Scientist: The target is a bacterial CRISPR-associated protein: MTTWFISRHPGAIEWIKKQNIHIDRFVQHLDVDLIQKDDIVIGTLPVHMAAEVCEKGAKFYFLSINMNFEQRGKELTVEDLIAQGCRIVPYYVEQL
The starting antibody Fv, with heavy (HC) and light (LC) chains each numbered sequentially, is: VH: EVQLVESGGGLVQPGGSLRLSCAASGYTLSSYDIHWVRQAPGKGLEWVGYNEVFLNITNYNEKFKGRFTISSDKSKNTAYLQMNSLRAEDTAVYYCSRFNYRIGMDYWGQGTLVTVSS VL: DIQMTQSPSSLSASVGDRVTITCRASQAIVKALAWYQQKPGKAPKLLIYSATNLQTGVPSRFSGSGSGTDFTLTISSLQPEDFATYYCQERLKYPFTFGQGTKVEIK

Co-folded model of the target and the binder:
Amino acid sequence: MTTWFISRHPGAIEWIKKQNIHIDRFVQHLDVDLIQKDDIVIGTLPVHMAAEVCEKGAKFYFLSINMNFEQRGKELTVEDLIAQGCRIVPYYVEQL
Amino acid sequence: EVQLVESGGGLVQPGGSLRLSCAASGYTLSSYDIHWVRQAPGKGLEWVGYNEVFLNITNYNEKFKGRFTISSDKSKNTAYLQMNSLRAEDTAVYYCSRFNYRIGMDYWGQGTLVTVSS
Amino acid sequence: DIQMTQSPSSLSASVGDRVTITCRASQAIVKALAWYQQKPGKAPKLLIYSATNLQTGVPSRFSGSGSGTDFTLTISSLQPEDFATYYCQERLKYPFTFGQGTKVEIK
């Protein structure tokens, strides 16, 4: 079992490290071919990739980042993410 | 081989407490959710609640809110159901089940009987 | 909460019979429905998930159909080991709810 964290946001990486959660692999882009059954995948993915993750029998957690209008397109800090209520939420995604 | 084994059932007086255990083997507990389901003698199945083990998130049937607590211990690969303020109507066989998000409750324990009687 | 209503509550049938059990949800649940078999003194066993998909190791005489609110479990040719109680269960939203059960007995 491998726990993956996928994010392009340096602040998100710092945030998850402060959340008493063990992460085996940090990546900016997920190679779905490396995902195995019973893996845990945390981050923001395109919907089709999240569906592939779930199809392989891995557990997907969506990283939810609340951004106000002025912060869009900017690098986020850990303090910004804490202030905005960054969270991870489990989802099952399936292509119909 | 995936296996779930409940233990900790028995006879308890009304108002008493009991903690049930669900020992998992053949898989890593935190990769799936654990659900608790009960069945009163001669009756149907009733959902009690679940624990999302990795993040330790719980949800309960409103009927049991405040009296039952679901938890897990990842180091022991074991889930727990703490039952407090027990009533006669809580008499049932209690099952734990592994929850696969695609399939549902794919593996069940054998159940443990809780009898609440004066 | 979503209420699941099974019909009939019990039925008697002979080996080789075609058996049909129905389950109705109080609101649309798309295909978020499972069927379980339970024998006396045993835990429930998953038969069908997502309304129509056969669980691994379940005989092909079992099939599920339906979508929305009306669902059916069919046993095409009843076998001696199929005498049991059958439950439907929705898994669209918490709390998950089960039907009252259908007991299938030997005629």

Colleague: Every structure here is computed, and every effect is a prediction drawn from the modelled interface rather than a measurement.

Scientist: Does the mutant with HC S30->G, D33->N and L55->G enhance binding?

Colleague: No, it reduces predicted binding. In the parent, HC S30 grazes target I40 and K59, HC D33 forms a salt bridge with K59, and HC L55 rests against target Y61 and I88. The mutant has no reliable placement, perhaps because charge and hydrophobic bulk go together.

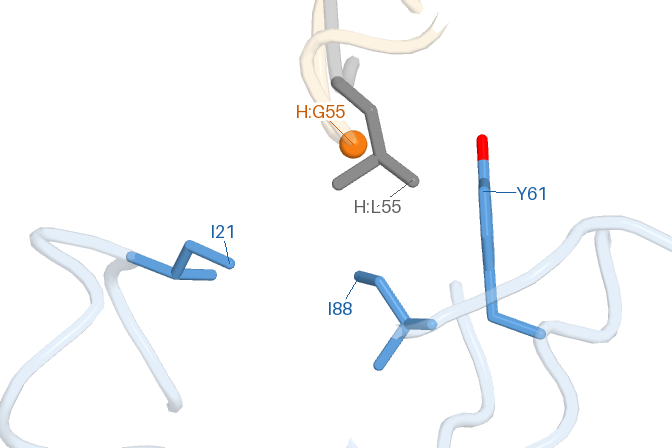
HC L55->G near target I21, Y61 and I88, with the old side chain gray, the new one orange and target residues blue. In every panel, a dashed line is a polar contact in that particular model; only those that persist from model to model count as bonds in the text.

Scientist: Would HC D33->Y, E52->I and F54->M bind any differently from the parent?

Colleague: Yes, more weakly in the prediction, with no dependable pose. Both acids that pair with target K59 disappear, as does the hydrogen bond from HC E52 to target Y61. Flexible methionine may also be a poor substitute for HC F54, which lies against target I21, I40, I42 and Y61.

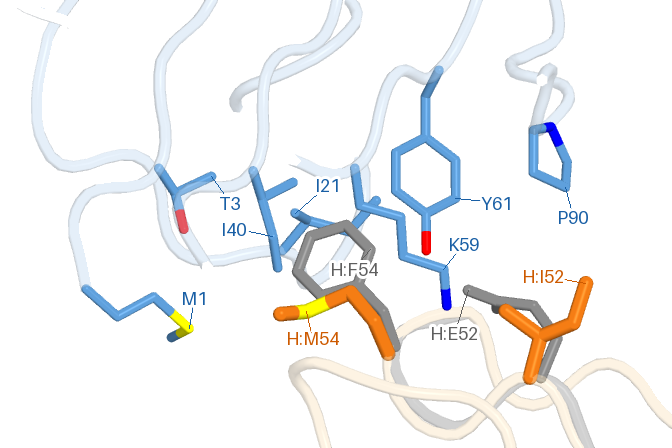
HC F54->M and E52->I, laid onto the parent's pose, near target I21, I40, K59 and Y61.

Scientist: Do HC S30->D, S31->R and D33->W, all in CDR-H1, sacrifice binding strength?

Colleague: No, predicted strength improves, and this becomes the parent. HC R31 keeps serine's contacts with target D38, including the backbone hydrogen bond, while reaching target M1 and I40 and hydrogen bonding to T3. HC D30 makes a backbone hydrogen bond with target K59, and HC W33 trades the salt bridge for contact with target P90. HC Y32 also gains a hydrogen bond to target K37. The broader contact plausibly outweighs the lost charge pair.

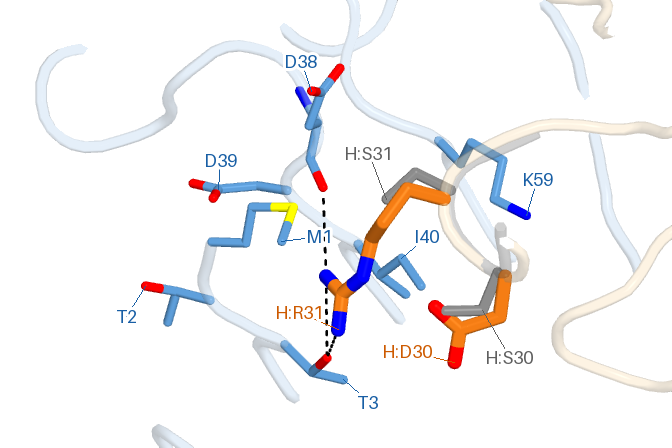
HC S31->R and S30->D near target M1, T3, D38, I40 and K59.

Scientist: Can you help me understand how HC R31->Y, L55->F and Y101->F affect recognition?

Colleague: Predicted recognition suffers badly, and the pose is uncertain. Tyrosine probably cannot reproduce the hydrogen bonds of HC R31. But HC 55 also grows bulkier, and HC Y101, which touches target Y92, loses its hydroxyl, so the cause is unclear.

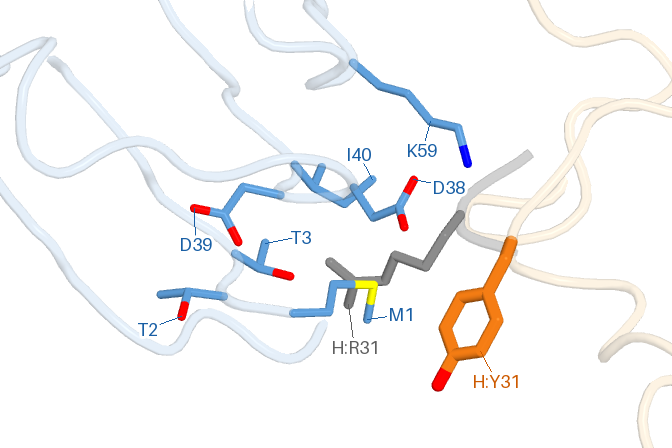
HC R31->Y near target M1, T3, D38 and I40.

Scientist: Can HC E52->D alone out-bind the parent?

Colleague: No, it is predicted to fall short. The shorter acid in CDR-H2 still touches and hydrogen bonds to target Y61, but misses the salt bridge with K59. The contacts of HC Y32 with target K37 and HC I57 with target P90 also go. Reach seems to matter in this setting.

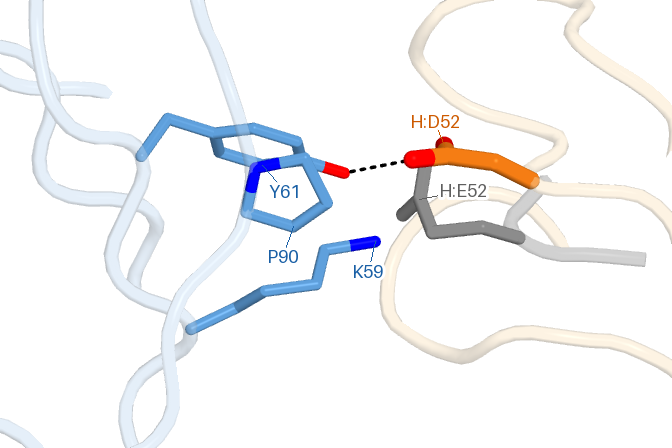
HC E52->D near target K59, Y61 and P90.

Scientist: How do HC R31->S, W33->E and Y101->E change affinity?

Colleague: They are predicted to lower it sharply, leaving no credible pose. Arginine's reach is lost, and acids replace the rings against target P90 and Y92, surfaces likely to prefer nonpolar partners.

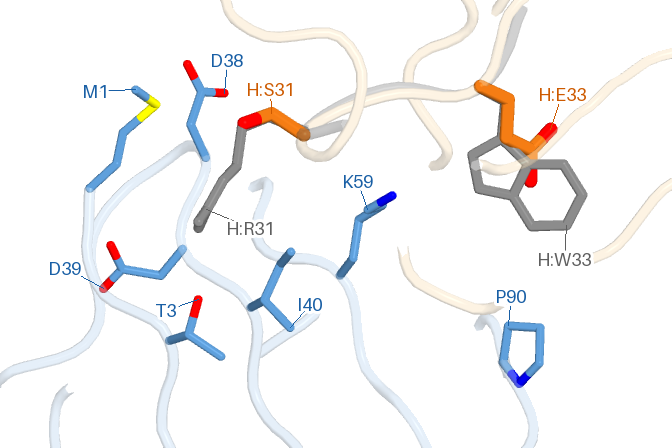
HC R31->S and W33->E, laid onto the parent's pose, near target T3, D38, K59 and P90.

Scientist: Does LC R91->Y, in CDR-L3, enhance binding?

Colleague: Yes, it enhances predicted binding and is carried forward. Neither side chain touches the target consistently, but HC R102 gains a hydrogen bond to the backbone of target E55. The tyrosine may help position CDR-H3, though the contacts don't establish that.

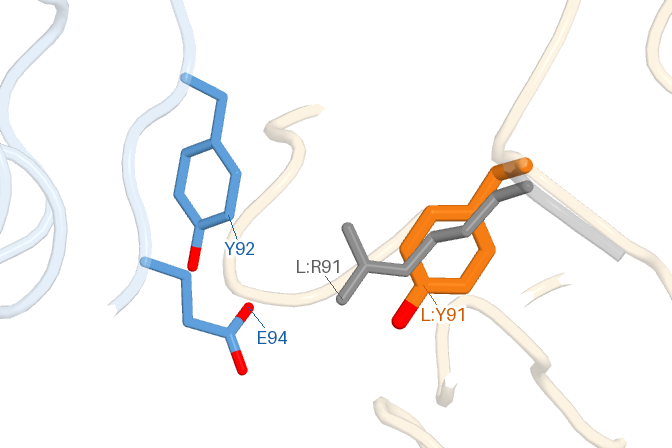
LC R91->Y with target Y92 and E94.

Scientist: Would HC Y32->L, E52->L and Y101->N bind any differently?

Colleague: Yes, far more weakly in the model, which finds no convincing pose. Leucines cannot supply the hydrogen bonds from HC Y32 to target K37 and D38, or the polar links from HC E52 to target K59 and Y61. Asparagine also offers target Y92 less surface.

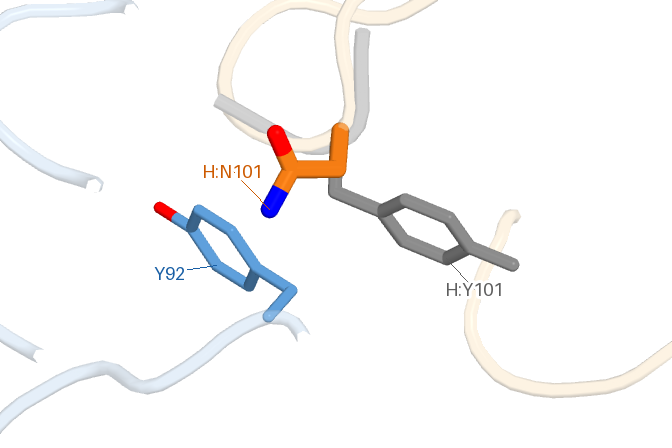
HC Y101->N, laid onto the parent's pose, beside target Y92.

Scientist: Does HC R98->K sacrifice binding strength?

Colleague: Yes, a great deal of predicted strength, and the pose becomes unreliable. HC R98 merely sits near the like charge of target K37, so its contacts don't explain this. Arginine may support the shape of CDR-H3 from its base.

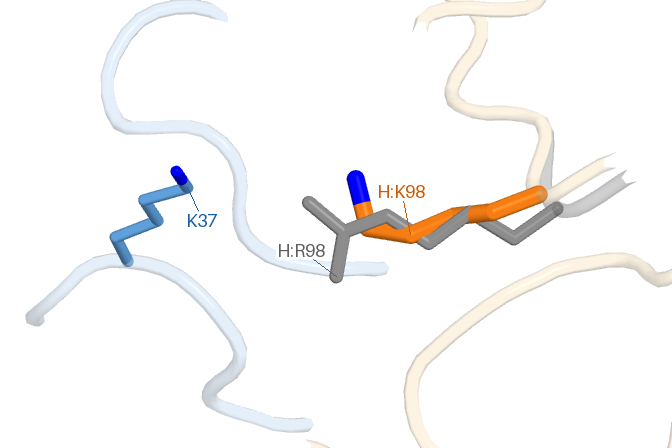
HC R98->K beside target K37.

Scientist: What do HC R31->F, F54->A and R102->F do to recognition?

Colleague: It suffers greatly in the prediction, with no trustworthy pose. Phenylalanines can replace neither the hydrogen bonds of HC R31 nor the salt bridge from HC R102 to target E55. Alanine would also leave the hydrophobic patch under HC F54 largely uncovered.

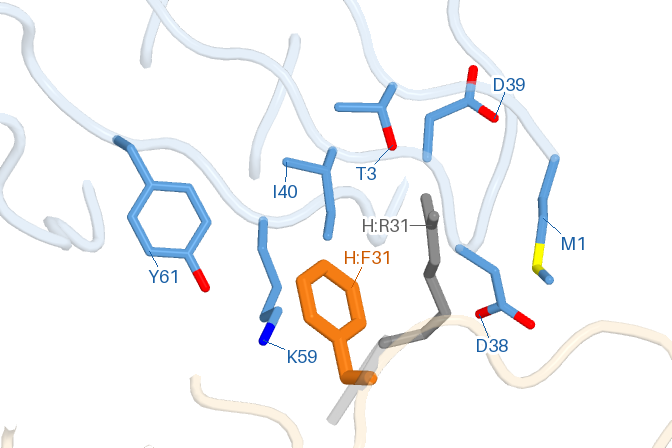
HC R31->F, laid onto the parent's pose, near target M1, T3, D38 and I40.

Scientist: Can HC R102->T out-bind the parent?

Colleague: No, its predicted binding falls short. Arginine in CDR-H3 pairs with E55 on the target's helix, bonds to its backbone and touches target Y92. Threonine touches target E55 and G57 and bonds to the backbone of C54, which apparently cannot make up for the lost charge and reach.

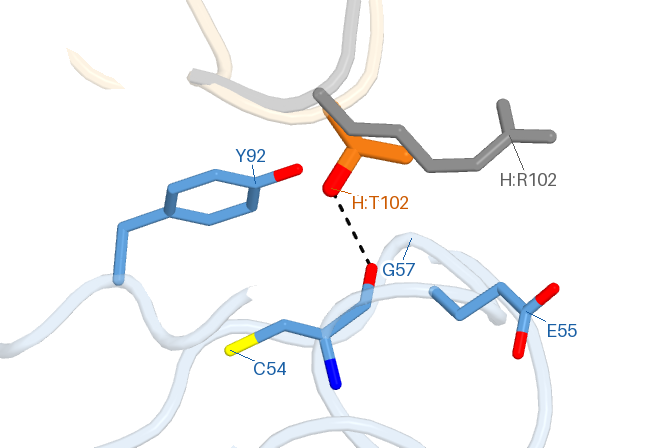
HC R102->T near target C54, E55, G57 and Y92.

Scientist: How does HC Y32->H change affinity?

Colleague: It lowers predicted affinity steeply, and no pose is secure. Tyrosine hydrogen bonds to K37 and D38 in a target loop and leans on D38. Histidine can hydrogen bond too, but is probably too short to do so here.

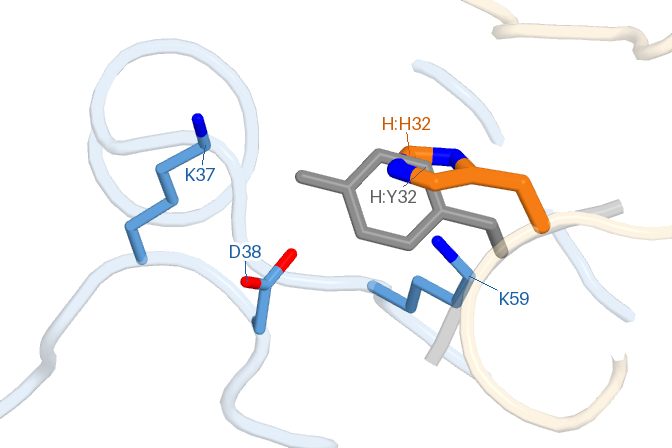
HC Y32->H near target K37, D38 and K59.

Scientist: Does the mutant with HC F54->I, L55->F and R102->K enhance binding?

Colleague: No, it greatly reduces predicted binding and leaves the pose in doubt. The CDR-H2 pair stays hydrophobic over target I40, Y61 and I88, and lysine keeps a positive charge for target E55. Shape may therefore matter beyond chemical class, though no single replacement can be blamed.

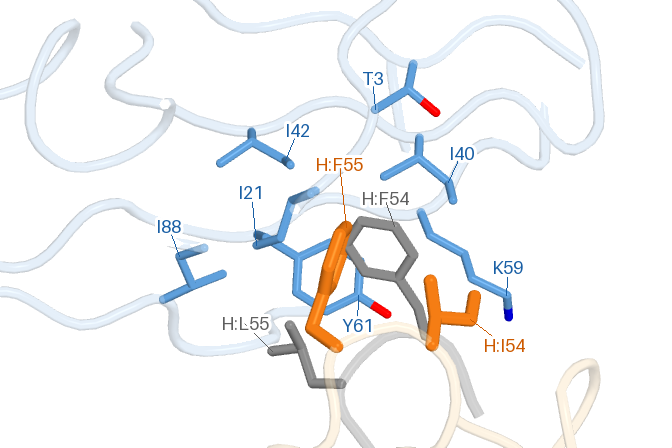
HC L55->F and F54->I near target I21, I40, I42, Y61 and I88.

Scientist: Would HC D30->S and F54->Y bind any differently?

Colleague: Yes, the prediction is much weaker, without a settled pose. HC D30 bonds to target K59 through backbone, which serine could in principle retain, though the negative charge goes. Tyrosine may push a hydroxyl among the target's isoleucines. Either could be responsible.

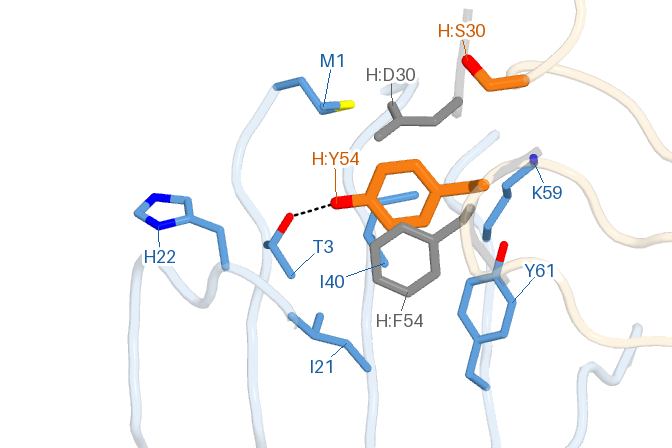
HC F54->Y and D30->S near target I21, I40, K59 and Y61.

Scientist: Does HC R31->S alone sacrifice binding strength?

Colleague: Yes, predicted strength drops heavily. Serine still touches target D38 and bonds to its backbone, but loses the packing with target M1 and I40 and the hydrogen bonds to T3 and the T2 backbone. This isolates the value of arginine, probably its long stem and polar tip.

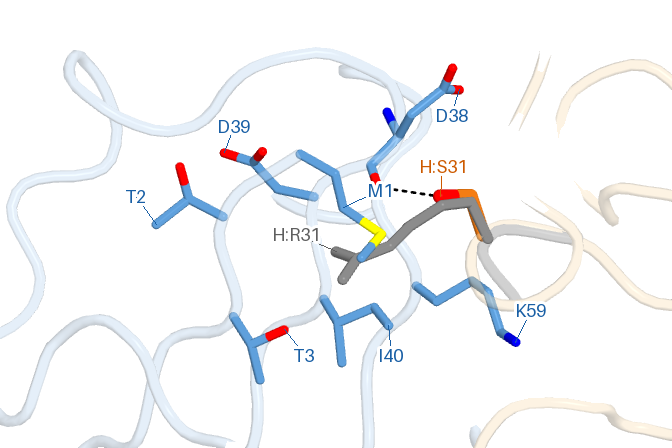
HC R31->S near target M1, T2, T3, D38 and I40.

Scientist: How is recognition affected by HC T28->V, R98->K and Y101->H?

Colleague: Predicted recognition suffers severely. HC V28 still touches target M1, HC H101 still touches target Y92, and HC K98 no longer sits close to target K37. Those contacts don't explain the drop, but HC R98->K is also damaging alone, making it a suspect.

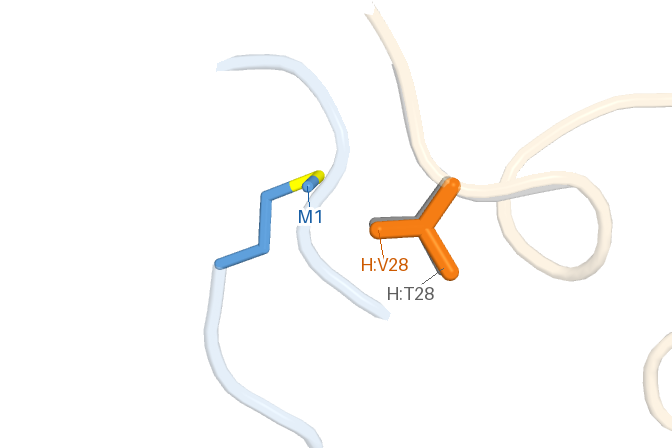
HC T28->V beside target M1.

Scientist: Can HC R31->K with Y32->F out-bind the parent?

Colleague: No, it is predicted to fall far short, with no firm pose. Lysine keeps the charge but lacks arginine's forked hydrogen-bonding tip, and phenylalanine lacks tyrosine's hydroxyl. Together they probably undo the polar network around target T3, K37 and D38.

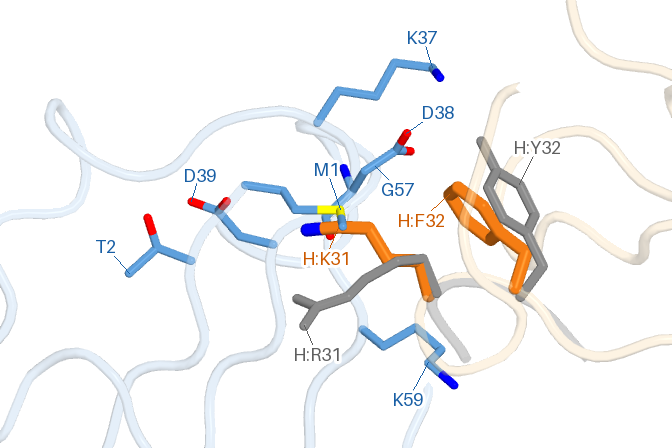
HC R31->K and Y32->F, laid onto the parent's pose, near target M1, T2, K37 and D38.

Scientist: How do HC E52->D and L55->I together change affinity?

Colleague: They raise predicted affinity, and both are kept. HC I55 holds leucine's contacts with target Y61 and I88 and adds P90, which HC I57 releases. HC D52 retains the contacts with target Y61 and this time forms the K59 salt bridge, while HC R102 adds contact with target G57. Isoleucine may seat the loop so the shorter acid reaches, but LC Y91 is also new since HC E52->D appeared alone.

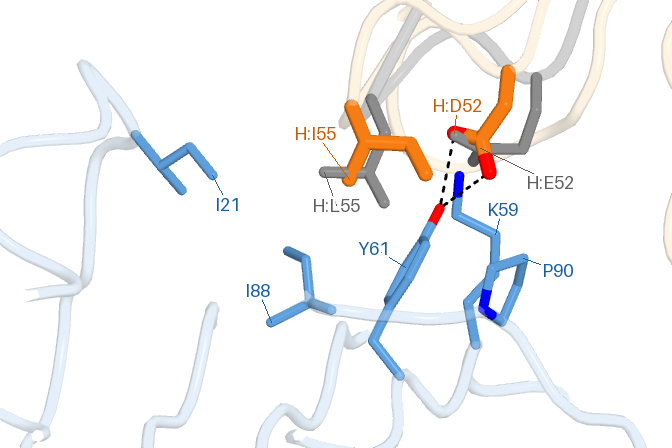
HC E52->D and L55->I near target K59, Y61, I88 and P90.

Scientist: Which design is best overall?

Colleague: That last mutant, which carries HC S30->D, S31->R, D33->W, E52->D and L55->I with LC R91->Y. Its modelled interface is confident, and its predicted binding is far better than the starting antibody's.
Its sequence is: VH: EVQLVESGGGLVQPGGSLRLSCAASGYTLDRYWIHWVRQAPGKGLEWVGYNDVFINITNYNEKFKGRFTISSDKSKNTAYLQMNSLRAEDTAVYYCSRFNYRIGMDYWGQGTLVTVSS VL: DIQMTQSPSSLSASVGDRVTITCRASQAIVKALAWYQQKPGKAPKLLIYSATNLQTGVPSRFSGSGSGTDFTLTISSLQPEDFATYYCQEYLKYPFTFGQGTKVEIK

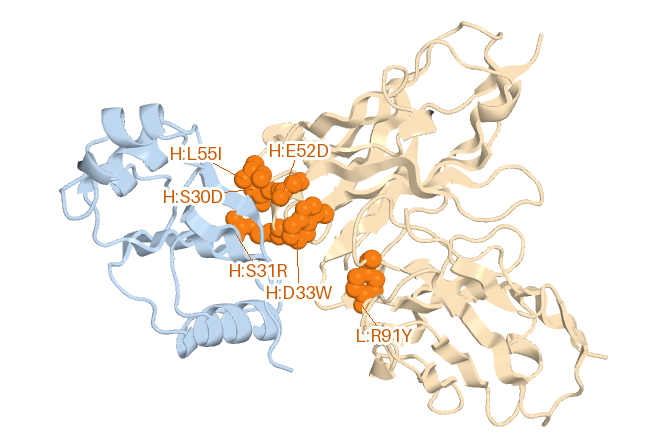
The whole final complex, with the target pale blue, the binder pale orange and side chains that differ from the start as orange spheres.

Scientist: So what does this target want from a binder?

Colleague: The predictions favor long hydrogen-bonding side chains around a hydrophobic patch. HC R31 spans the target's N-terminus and D38, and HC Y32 bonds to target K37 and D38. Over the target's strands, they favor phenylalanine at HC 54 against I21, I40, I42 and Y61, isoleucine at HC 55 against Y61, I88 and P90, and tryptophan at HC 33 against K59 and P90, although these are only seen changing in combinations.

They also favor an acid at HC 52 that actually reaches target K59, arginine at HC 102 for target E55, and keeping HC D30 and Y101. HC R98 and LC Y91 seem to help indirectly. Avoid shortening HC R31, Y32 or R102, and don't assume similar residues are interchangeable: even lysine for arginine at HC 98 carries a large predicted cost.